Substitutions at the interface of a minibinder and a lipocalin-family protein

The starting design was a 72-residue minibinder that laid three strands against a helix and a neighbouring strand of its target, a lipocalin/cytosolic fatty-acid binding domain-containing protein from Eurotiales. Every structure and binding effect described here was computed rather than measured.

Target sequence: MASPPENTTPLGEWVDHIIYLTFFQPDDELSEQTIESSFSRDLKVRINGTALTYEDYKNAIAKNRAQYEFSVESNRELLASREPSEAPHSGGSVAHISTFTVKDKQTGVVKRESTVTLATVGSVDGKKLLLELTEVYRSA

Starting design: MEVVVRLSDFDDFGILTVRIGGRINYFVLRPGYRLTDAESRYLEEVLRRYPLSPRSRRILEEVLRRYPRRRR

Computed backbone of the complex, before any changes:
């Protein structure tokens, strides 16, 4: 009688949530708070081959939110690799694919984009932190 | 058609996830939050239109009760 759980693992759900809070919801203050509380200060980011530091990425996010409106259409967990662990807050890695729109606030032009995201999550003092983010995206 | 409804805690607020087929919608639910007209109508439509598990139905009904529509 119990239905199977959702298709997204708890780790993948957490990653989906911090990405949504960071990029896809309208409250800039909540976005900033999410970055400050959930991204490691030593975060390693690589987007389409370009490496970014925590500060580079934080600043790029703020700049992109000022110029563009992001709206998620779909996402799906491709794979979650969780280290064998009995700890309930263990980290791990997850891959997902998503589609979203990017609307230029000045011109009104809307582009649809697809992205594959690989995220590595750690656990520090019982709290999840994003440690690595690698992303490949292109316009559809 | 796959319909998934989940309510998860994130810090001191909730995040409701509604996935219908390939499309996904999220709702950030802080204490005292009141749903907009559009949000309420969407969730009511999901309750009415889609075959929901008993758990999913309970989650949506609870959200509509706890976060009532904004006045006006």
């Amino acid at each position: 009688m119990a239905s199977p759980p959702e298709n997204t693992t708890p780790l993948g759900e957490w990653v989906d949530h911090i990405i949504y809070l960071t990029f896809f919801q309208p409250d800039d203050e909540l976005s900033e708070q999410t970055i400050e509380s959930s991204f490691s200060r030593d975060l390693k980011v690589r987007i389409n081959g370009t490496a970014l530091t925590y500060e580079d990425y934080k600043n790029a996010i703020a700049k992109n939110r000022a110029q563009y409106e992001f709206s998620v259409e779909s996402n799906r967990e491709l794979l979650a690799s969780r280290e064998p662990s009995e700890a309930p807050h263990s980290g791990g890695s997850v891959a997902h694919i998503s589609t979203f729109t990017v609307k230029d606030k000045q011109t009104g032009v809307v582009k649809r984009e697809s992205t594959v995201t690989l995220a590595t999550v750690g656990s520090v003092d019982g709290k999840k932190l994003l440690l690595e983010l690698t992303e490949v995206y292109r316009s559809a | 058609m796959e319909v998934v409804v989940r309510l998860s805690d994130f810090d001191d607020f909730g995040i409701l996830t509604v996935r219908i087929g390939g499309r996904i919608n999220y709702f950030v639910l802080r204490p005292g939050y009141r749903l907009t007209d559009a949000e309420s109508r969407y969730l009511e439509e999901v309750l009415r239109r889609y075959p929901l598990s008993p758990r999913s139905r309970r989650i949506l009904e609870e959200v509509l009760r706890r976060y009532p529509r904004r006045r006006r």

At the centre, binder Y26 lay against target H17, Y20 and V72. To one side, binder F10, F13, I15 and V28 covered a largely nonpolar surface around target L21, and to the other, binder R19 and I24 met the target strand running from V72 to N75. Binder R6, R30 and R55 paired with acidic target residues. Each later design was made from, and compared with, the best so far, called the reference.

The first design carried I15Q/R19L/I24Q/Y26W. I15 had touched target H17 and L21, while R19, I24 and Y26 had converged on target N75. Predicted binding was greatly weakened relative to the reference. No reliable complex emerged, perhaps because polar glutamines replaced packing side chains just as the hydrogen-bonding groups facing N75 were removed.

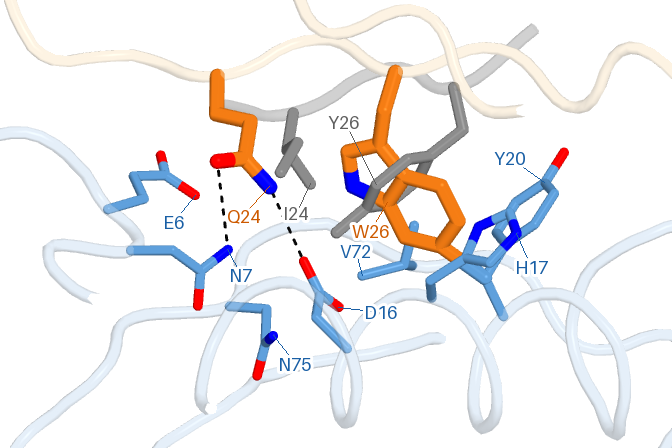
Y26W and I24Q near target H17, Y20, V72 and N75, with old side chains in gray, new ones in orange and target residues in blue. Dashes in these pictures mark polar contacts in a single prediction; the discussion ignores those that don't recur across predictions.

G22D replaced a loop glycine that had only grazed target E73, S74 and N75. Its computed effect was to improve binding, and the design became the reference. The aspartate also made little contact, and binder R6 lost a hydrogen bond to the backbone of target T8. These contacts did not explain the gain, although attraction to nearby target R76 was a possibility.

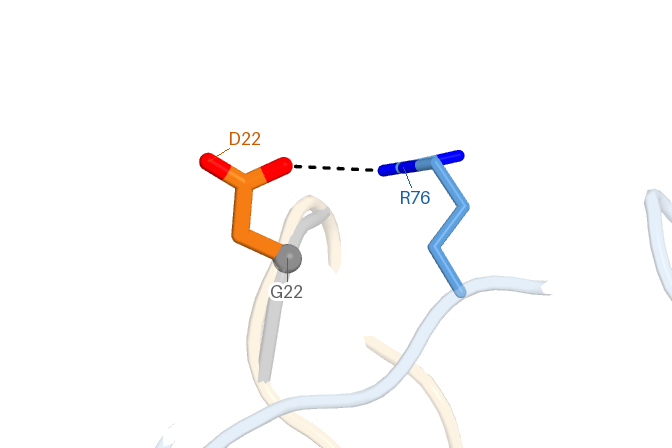
G22D beside target R76.

In R6S/R19M/D22N/Y26K, the replaced residues included R6, which had formed a salt bridge with target E13, and R19 and Y26, both hydrogen-bonded to target N75. The substitutions severely compromised predicted affinity. The binder could not be placed with confidence, plausibly because its holds on the helix and the strand were disturbed together.

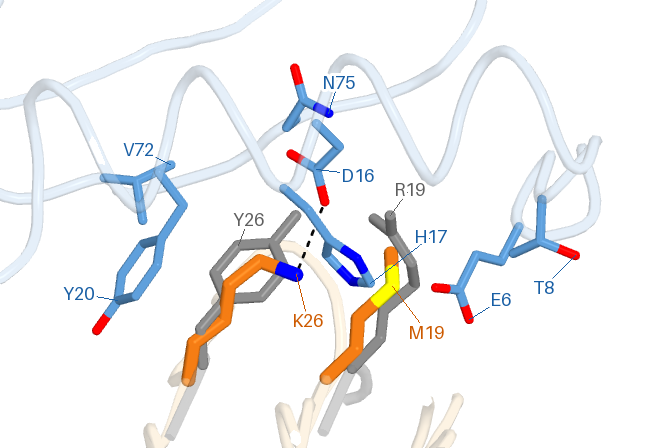
Y26K and R19M near target D16, H17, Y20 and N75.

F10Q/I15Y/T17P/Y26W altered the binder surface over target H17, against which F10, I15 and Y26 had packed and which T17 had brushed. The modelled interaction lost much of its strength against the reference. No convincing arrangement was found. A proline within a strand may have distorted the sheet, but its effect could not be separated from the altered packing.

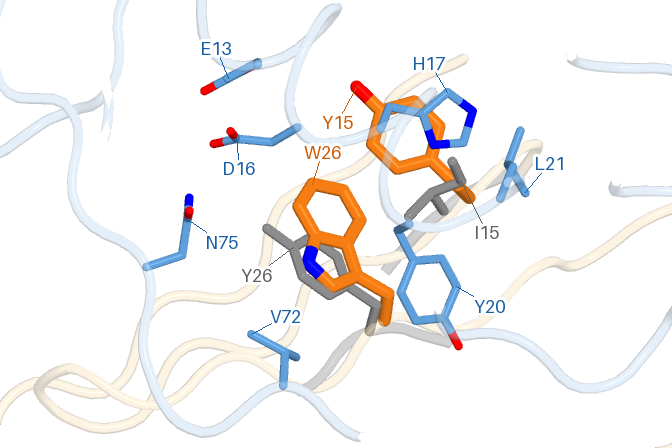
Y26W and I15Y near target H17, Y20, L21 and V72.

I24T changed a residue that had rested on target V72, S74 and N75 and paired its backbone with that of E73. The binder bearing it was predicted to engage the target less tightly than the reference did. Threonine kept the backbone hydrogen bond but lost the packing, and binder R19 lost a hydrogen bond to target N75. This suggested that the site preferred a nonpolar side chain.

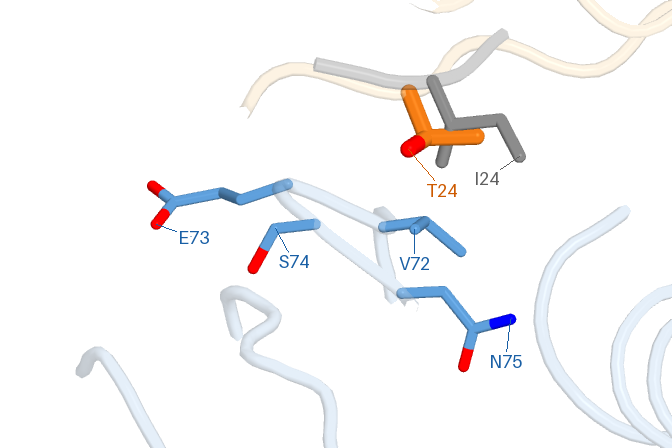
I24T beside target V72, E73, S74 and N75.

The next design combined F10N/I15T/R30A/P54E. F10 had touched target W14, H17, I18 and L21, I15 had shared H17 and L21, and R30 had met D27 and L30, whereas P54 had no lasting contact. With these substitutions, the predicted interaction was badly undermined. No dependable complex formed, probably in part because small polar residues covered the nonpolar helix face poorly.

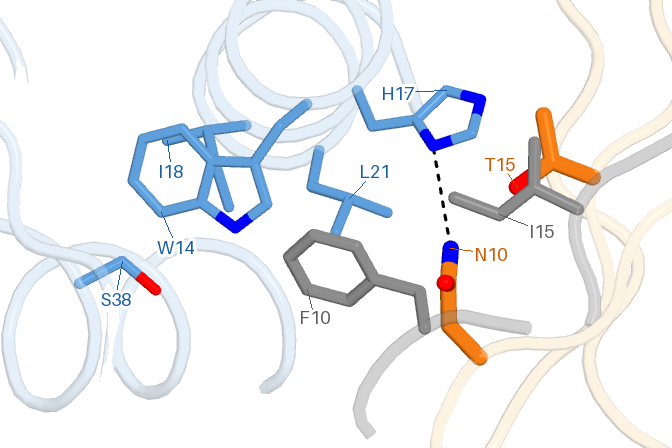
F10N and I15T near target W14, H17, I18 and L21.

E2D/R6M/S8A/F10I ran along the binder's first strand and the loop before it. E2 had skimmed target P5, R6 and S8 had bonded to target E13, and F10 had packed on the helix. Computed binding was far weaker than that of the reference. The binder's position was uncertain, and the loss of its polar partners for E13, together with the aromatic ring, offered a likely reason.

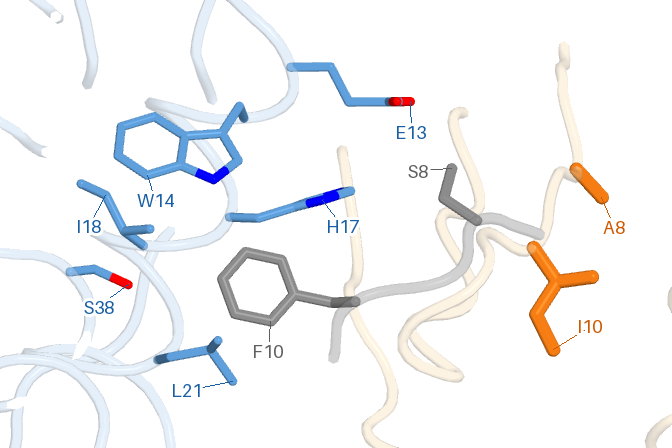
F10I and S8A, laid onto the earlier design's pose, near target E13, W14, H17 and L21.

E2R reversed the charge of the loop residue that had lightly touched target P5. It did essentially nothing to predicted binding and was not retained. The arginine formed a hydrogen bond to the P5 backbone, but a bond between exposed loops was apparently worth little.

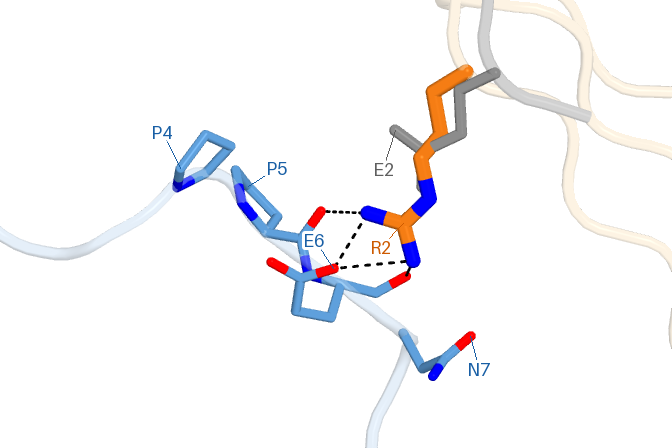
E2R near target P4, P5, E6 and N7.

I24V/R30K shortened the isoleucine lying on the target strand and the arginine that had reached target D27 and L30. The pair boosted predicted affinity and was carried forward. Valine preserved the backbone bond to target E73 and the packing on V72 and S74, while lysine made only faint contact. Valine's packing, absent with the similarly shaped threonine, fitted a nonpolar preference, but the contacts did not account for the gain, and neither substitution could be credited alone.

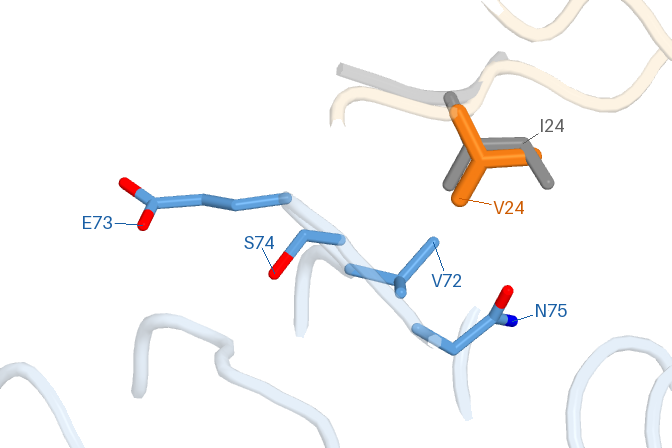
I24V beside target V72, E73, S74 and N75.

S8R/D22Y/V24A/Y26N replaced the serine bonded to target E13, the aspartate and valine along the target strand, and the tyrosine spanning target H17, Y20 and V72. The modelled interaction fell far short of the reference in strength. No trustworthy pose remained. Smaller residues at positions 24 and 26 may have hollowed out the interface, while the larger ones may have crowded it.

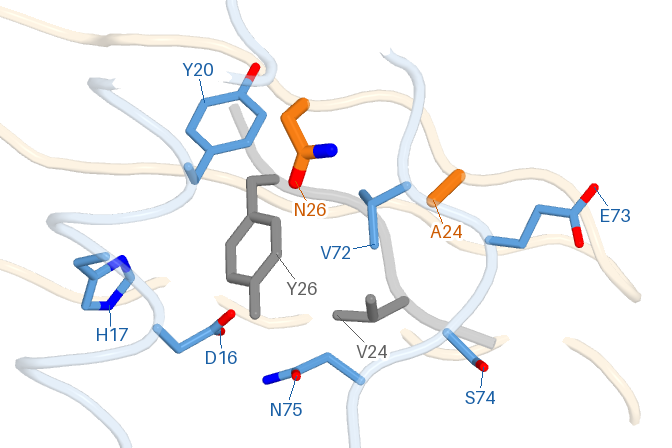
Y26N and V24A near target H17, Y20, V72 and S74.

In E2V/I15L/V28L/S53D, the old E2 had hydrogen-bonded to target N7, I15 had touched H17 and L21, V28 had rested on Y20, and S53 had no regular partner. This binder was expected to hold the target less tightly than the reference did. L15 now met target H17 and Y20, L28 moved to Q25 and L30, and V2 made no stable contact. Binder D22 gained packing on target R76, but S8 lost target E13, and F10 lost W14 and I18. The leucines may have shifted the sheet across the helix.

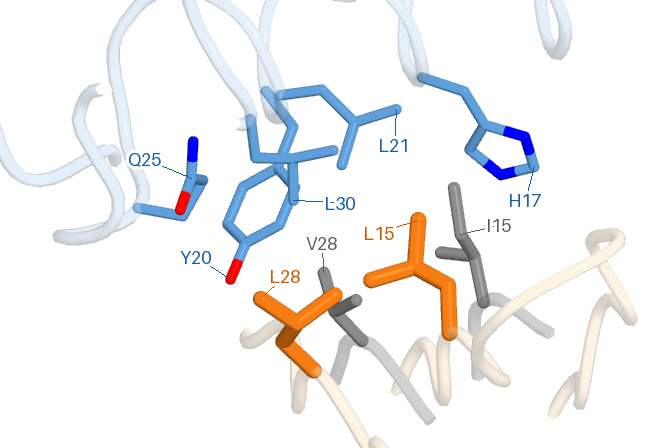
V28L and I15L near target H17, Y20, L21, Q25 and L30.

R6L/D11E changed the arginine paired with target E13 and a loop aspartate that had grazed target S37. As a result, the computed interaction was strongly undermined. Leucine lay against E13 without being able to balance its charge, and E11 only brushed target S37, S38 and K127. The lost salt bridge was the likelier cause, although it was not tested alone.

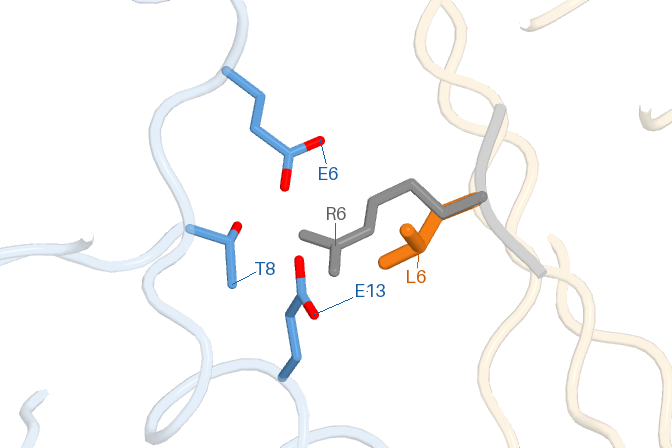
R6L near target E6, T8 and E13.

E2R/F10Y/A38E/L47E altered E2, bonded to target N7, and F10, packed among target W14, H17, I18 and L21, along with two helical positions away from the interface. Predicted binding improved, and all four substitutions entered the reference. Y10 packed on target H17 and hydrogen-bonded to it, R2 made only glancing contact, and neither glutamate engaged the target. Since E2R had earlier been neutral, the tyrosine's new bond was a plausible explanation, but an indirect contribution from the glutamates could not be excluded.

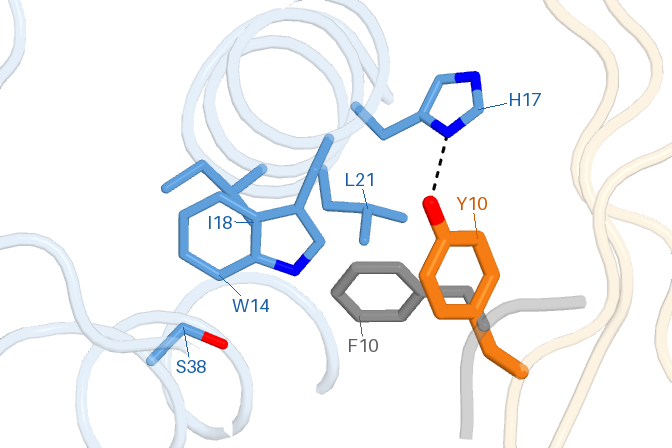
F10Y near target W14, H17, I18 and L21.

S8A/F13V removed the hydroxyl bonded to target E13 and the ring lying on target L21 and L30. Its modelled effect was to reduce binding. A8 scarcely reached target E13 and H17, and V13 had no persistent partner, although binder Y10 gained contact with target W14. Either the missing hydrogen bond or the lost nonpolar cover could have been responsible.

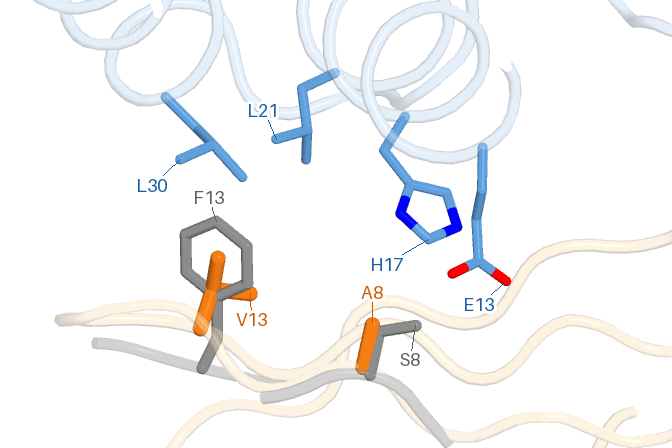
S8A and F13V near target E13, H17, L21 and L30.

Y33R/L64K placed positive charges at a loop position and a helix position, neither of which had been in sustained contact with the target. The substitutions left predicted affinity about the same and were not kept. The new side chains also stayed clear of the target, which probably explained their neutrality.

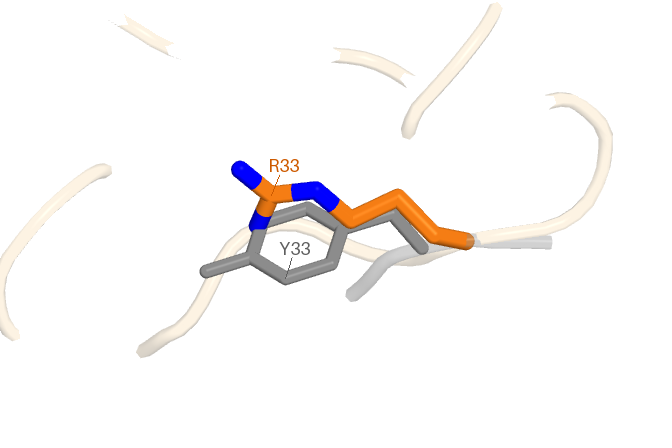
Y33R, with no target residue close enough to be drawn.

R2N/R6K/Y26S/R55H changed the central tyrosine and three arginines, of which R2 had skimmed the target's N-terminal loop, R6 had paired with target E6 and E13, and R55 had touched target P4. The computed interaction lost a great deal of strength against the reference. The complex was no longer well defined. Loss of the tyrosine ring was a likely contributor, though the arginine changes were confounded with it.

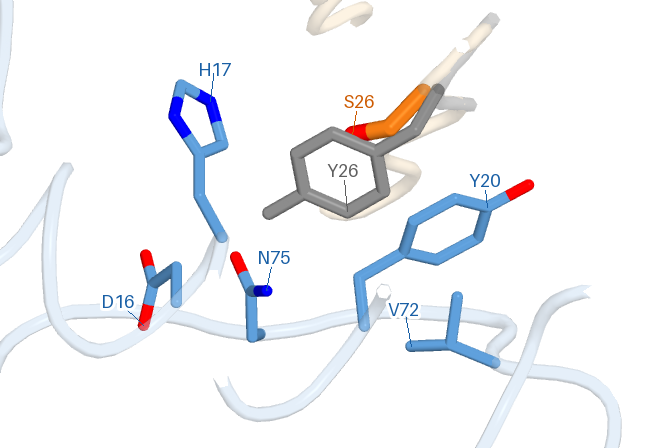
Y26S, laid onto the earlier design's pose, near target H17, Y20, V72 and N75.

Y26A alone truncated the residue that had packed on target H17, Y20 and V72 and hydrogen-bonded to Y20 and N75. The binder bearing it was predicted to engage the target far less tightly than the reference did. No credible pose survived. This single change implied that the tyrosine anchored the interface by bridging the target's helix and strand.

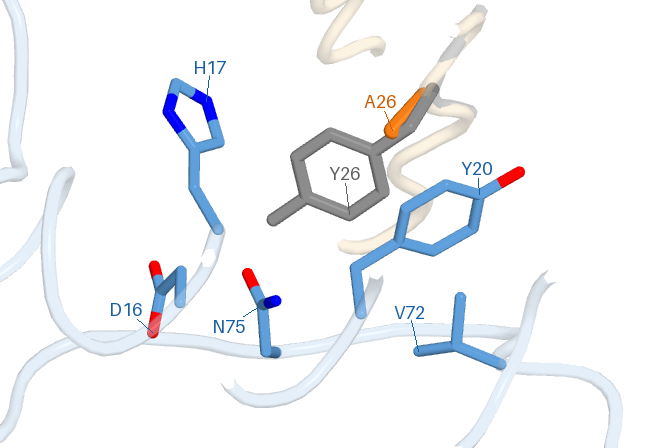
Y26A, laid onto the earlier design's pose, near target H17, Y20, V72 and N75.

F13M/I15L/R23K/Y26F exchanged F13 and I15, both on target L21, R23 at the fringe of the target strand, and Y26, bonded to target Y20 and N75. With these substitutions, the modelled interaction was heavily undermined. F26 still packed on target H17, Y20 and V72, and also D16, but made neither hydrogen bond. M13 kept only target L30, L15 and K23 retained their predecessors' partners, and binder Y10 slipped from target H17 to L21. A ring alone may therefore have been insufficient at position 26, although the accompanying changes left this unproven.

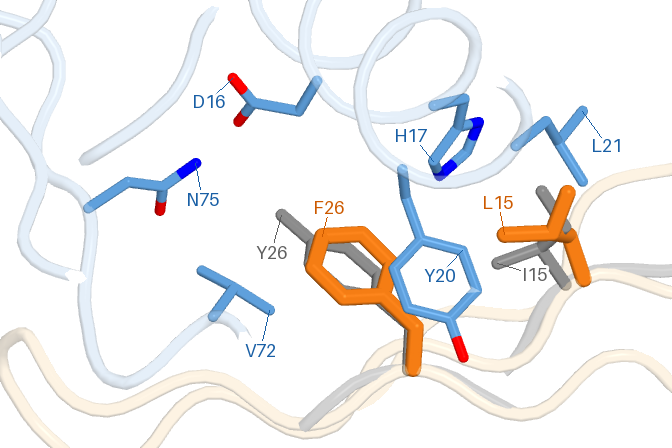
Y26F and I15L near target D16, H17, Y20, L21, V72 and N75.

The best design overall was the one produced by E2R/F10Y/A38E/L47E, which also inherited G22D and I24V/R30K. Its predicted binding was far better than that of the starting design.

Final design: MRVVVRLSDYDDFGILTVRIGDRVNYFVLKPGYRLTDEESRYLEEVERRYPLSPRSRRILEEVLRRYPRRRR

Its interface was modelled with confidence and included contacts not evident when the substitutions were first made. Binder D22 formed a salt bridge with target R76 and a backbone hydrogen bond with N75, and binder K30 paired with target D27. Among the unchanged binder residues, T17 hydrogen-bonded to target H17 and R19 formed a salt bridge with target D16.

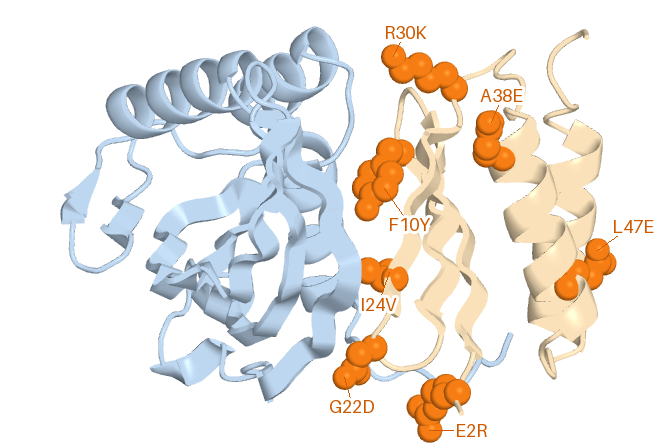
The whole final complex, with the target in pale blue, the binder in pale orange and the side chains that differ from the start as orange spheres.

For this target, the predictions favored above all a tyrosine at binder position 26, packed among target H17, Y20 and V72 and bonded to N75. Around it they favored an aromatic residue at position 10, with tyrosine able to bond to target H17, and nonpolar cover of target Y20, L21 and L30 by binder F13, I15 and V28. Position 24 called for a branched nonpolar side chain beside the backbone pairing with target E73. The preferred polar contacts were binder R6 and S8 with target E13, R19 with target D16 and N75, an aspartate at 22 near target R76, and a basic residue at 30 near target D27. The predictions disfavored truncating Y26 or making position 24 polar. On the less direct evidence of combined substitutions, they also disfavored leaving target E13 unpaired, putting small polar residues over the nonpolar helix face, and reshaping that packing even with conservative replacements.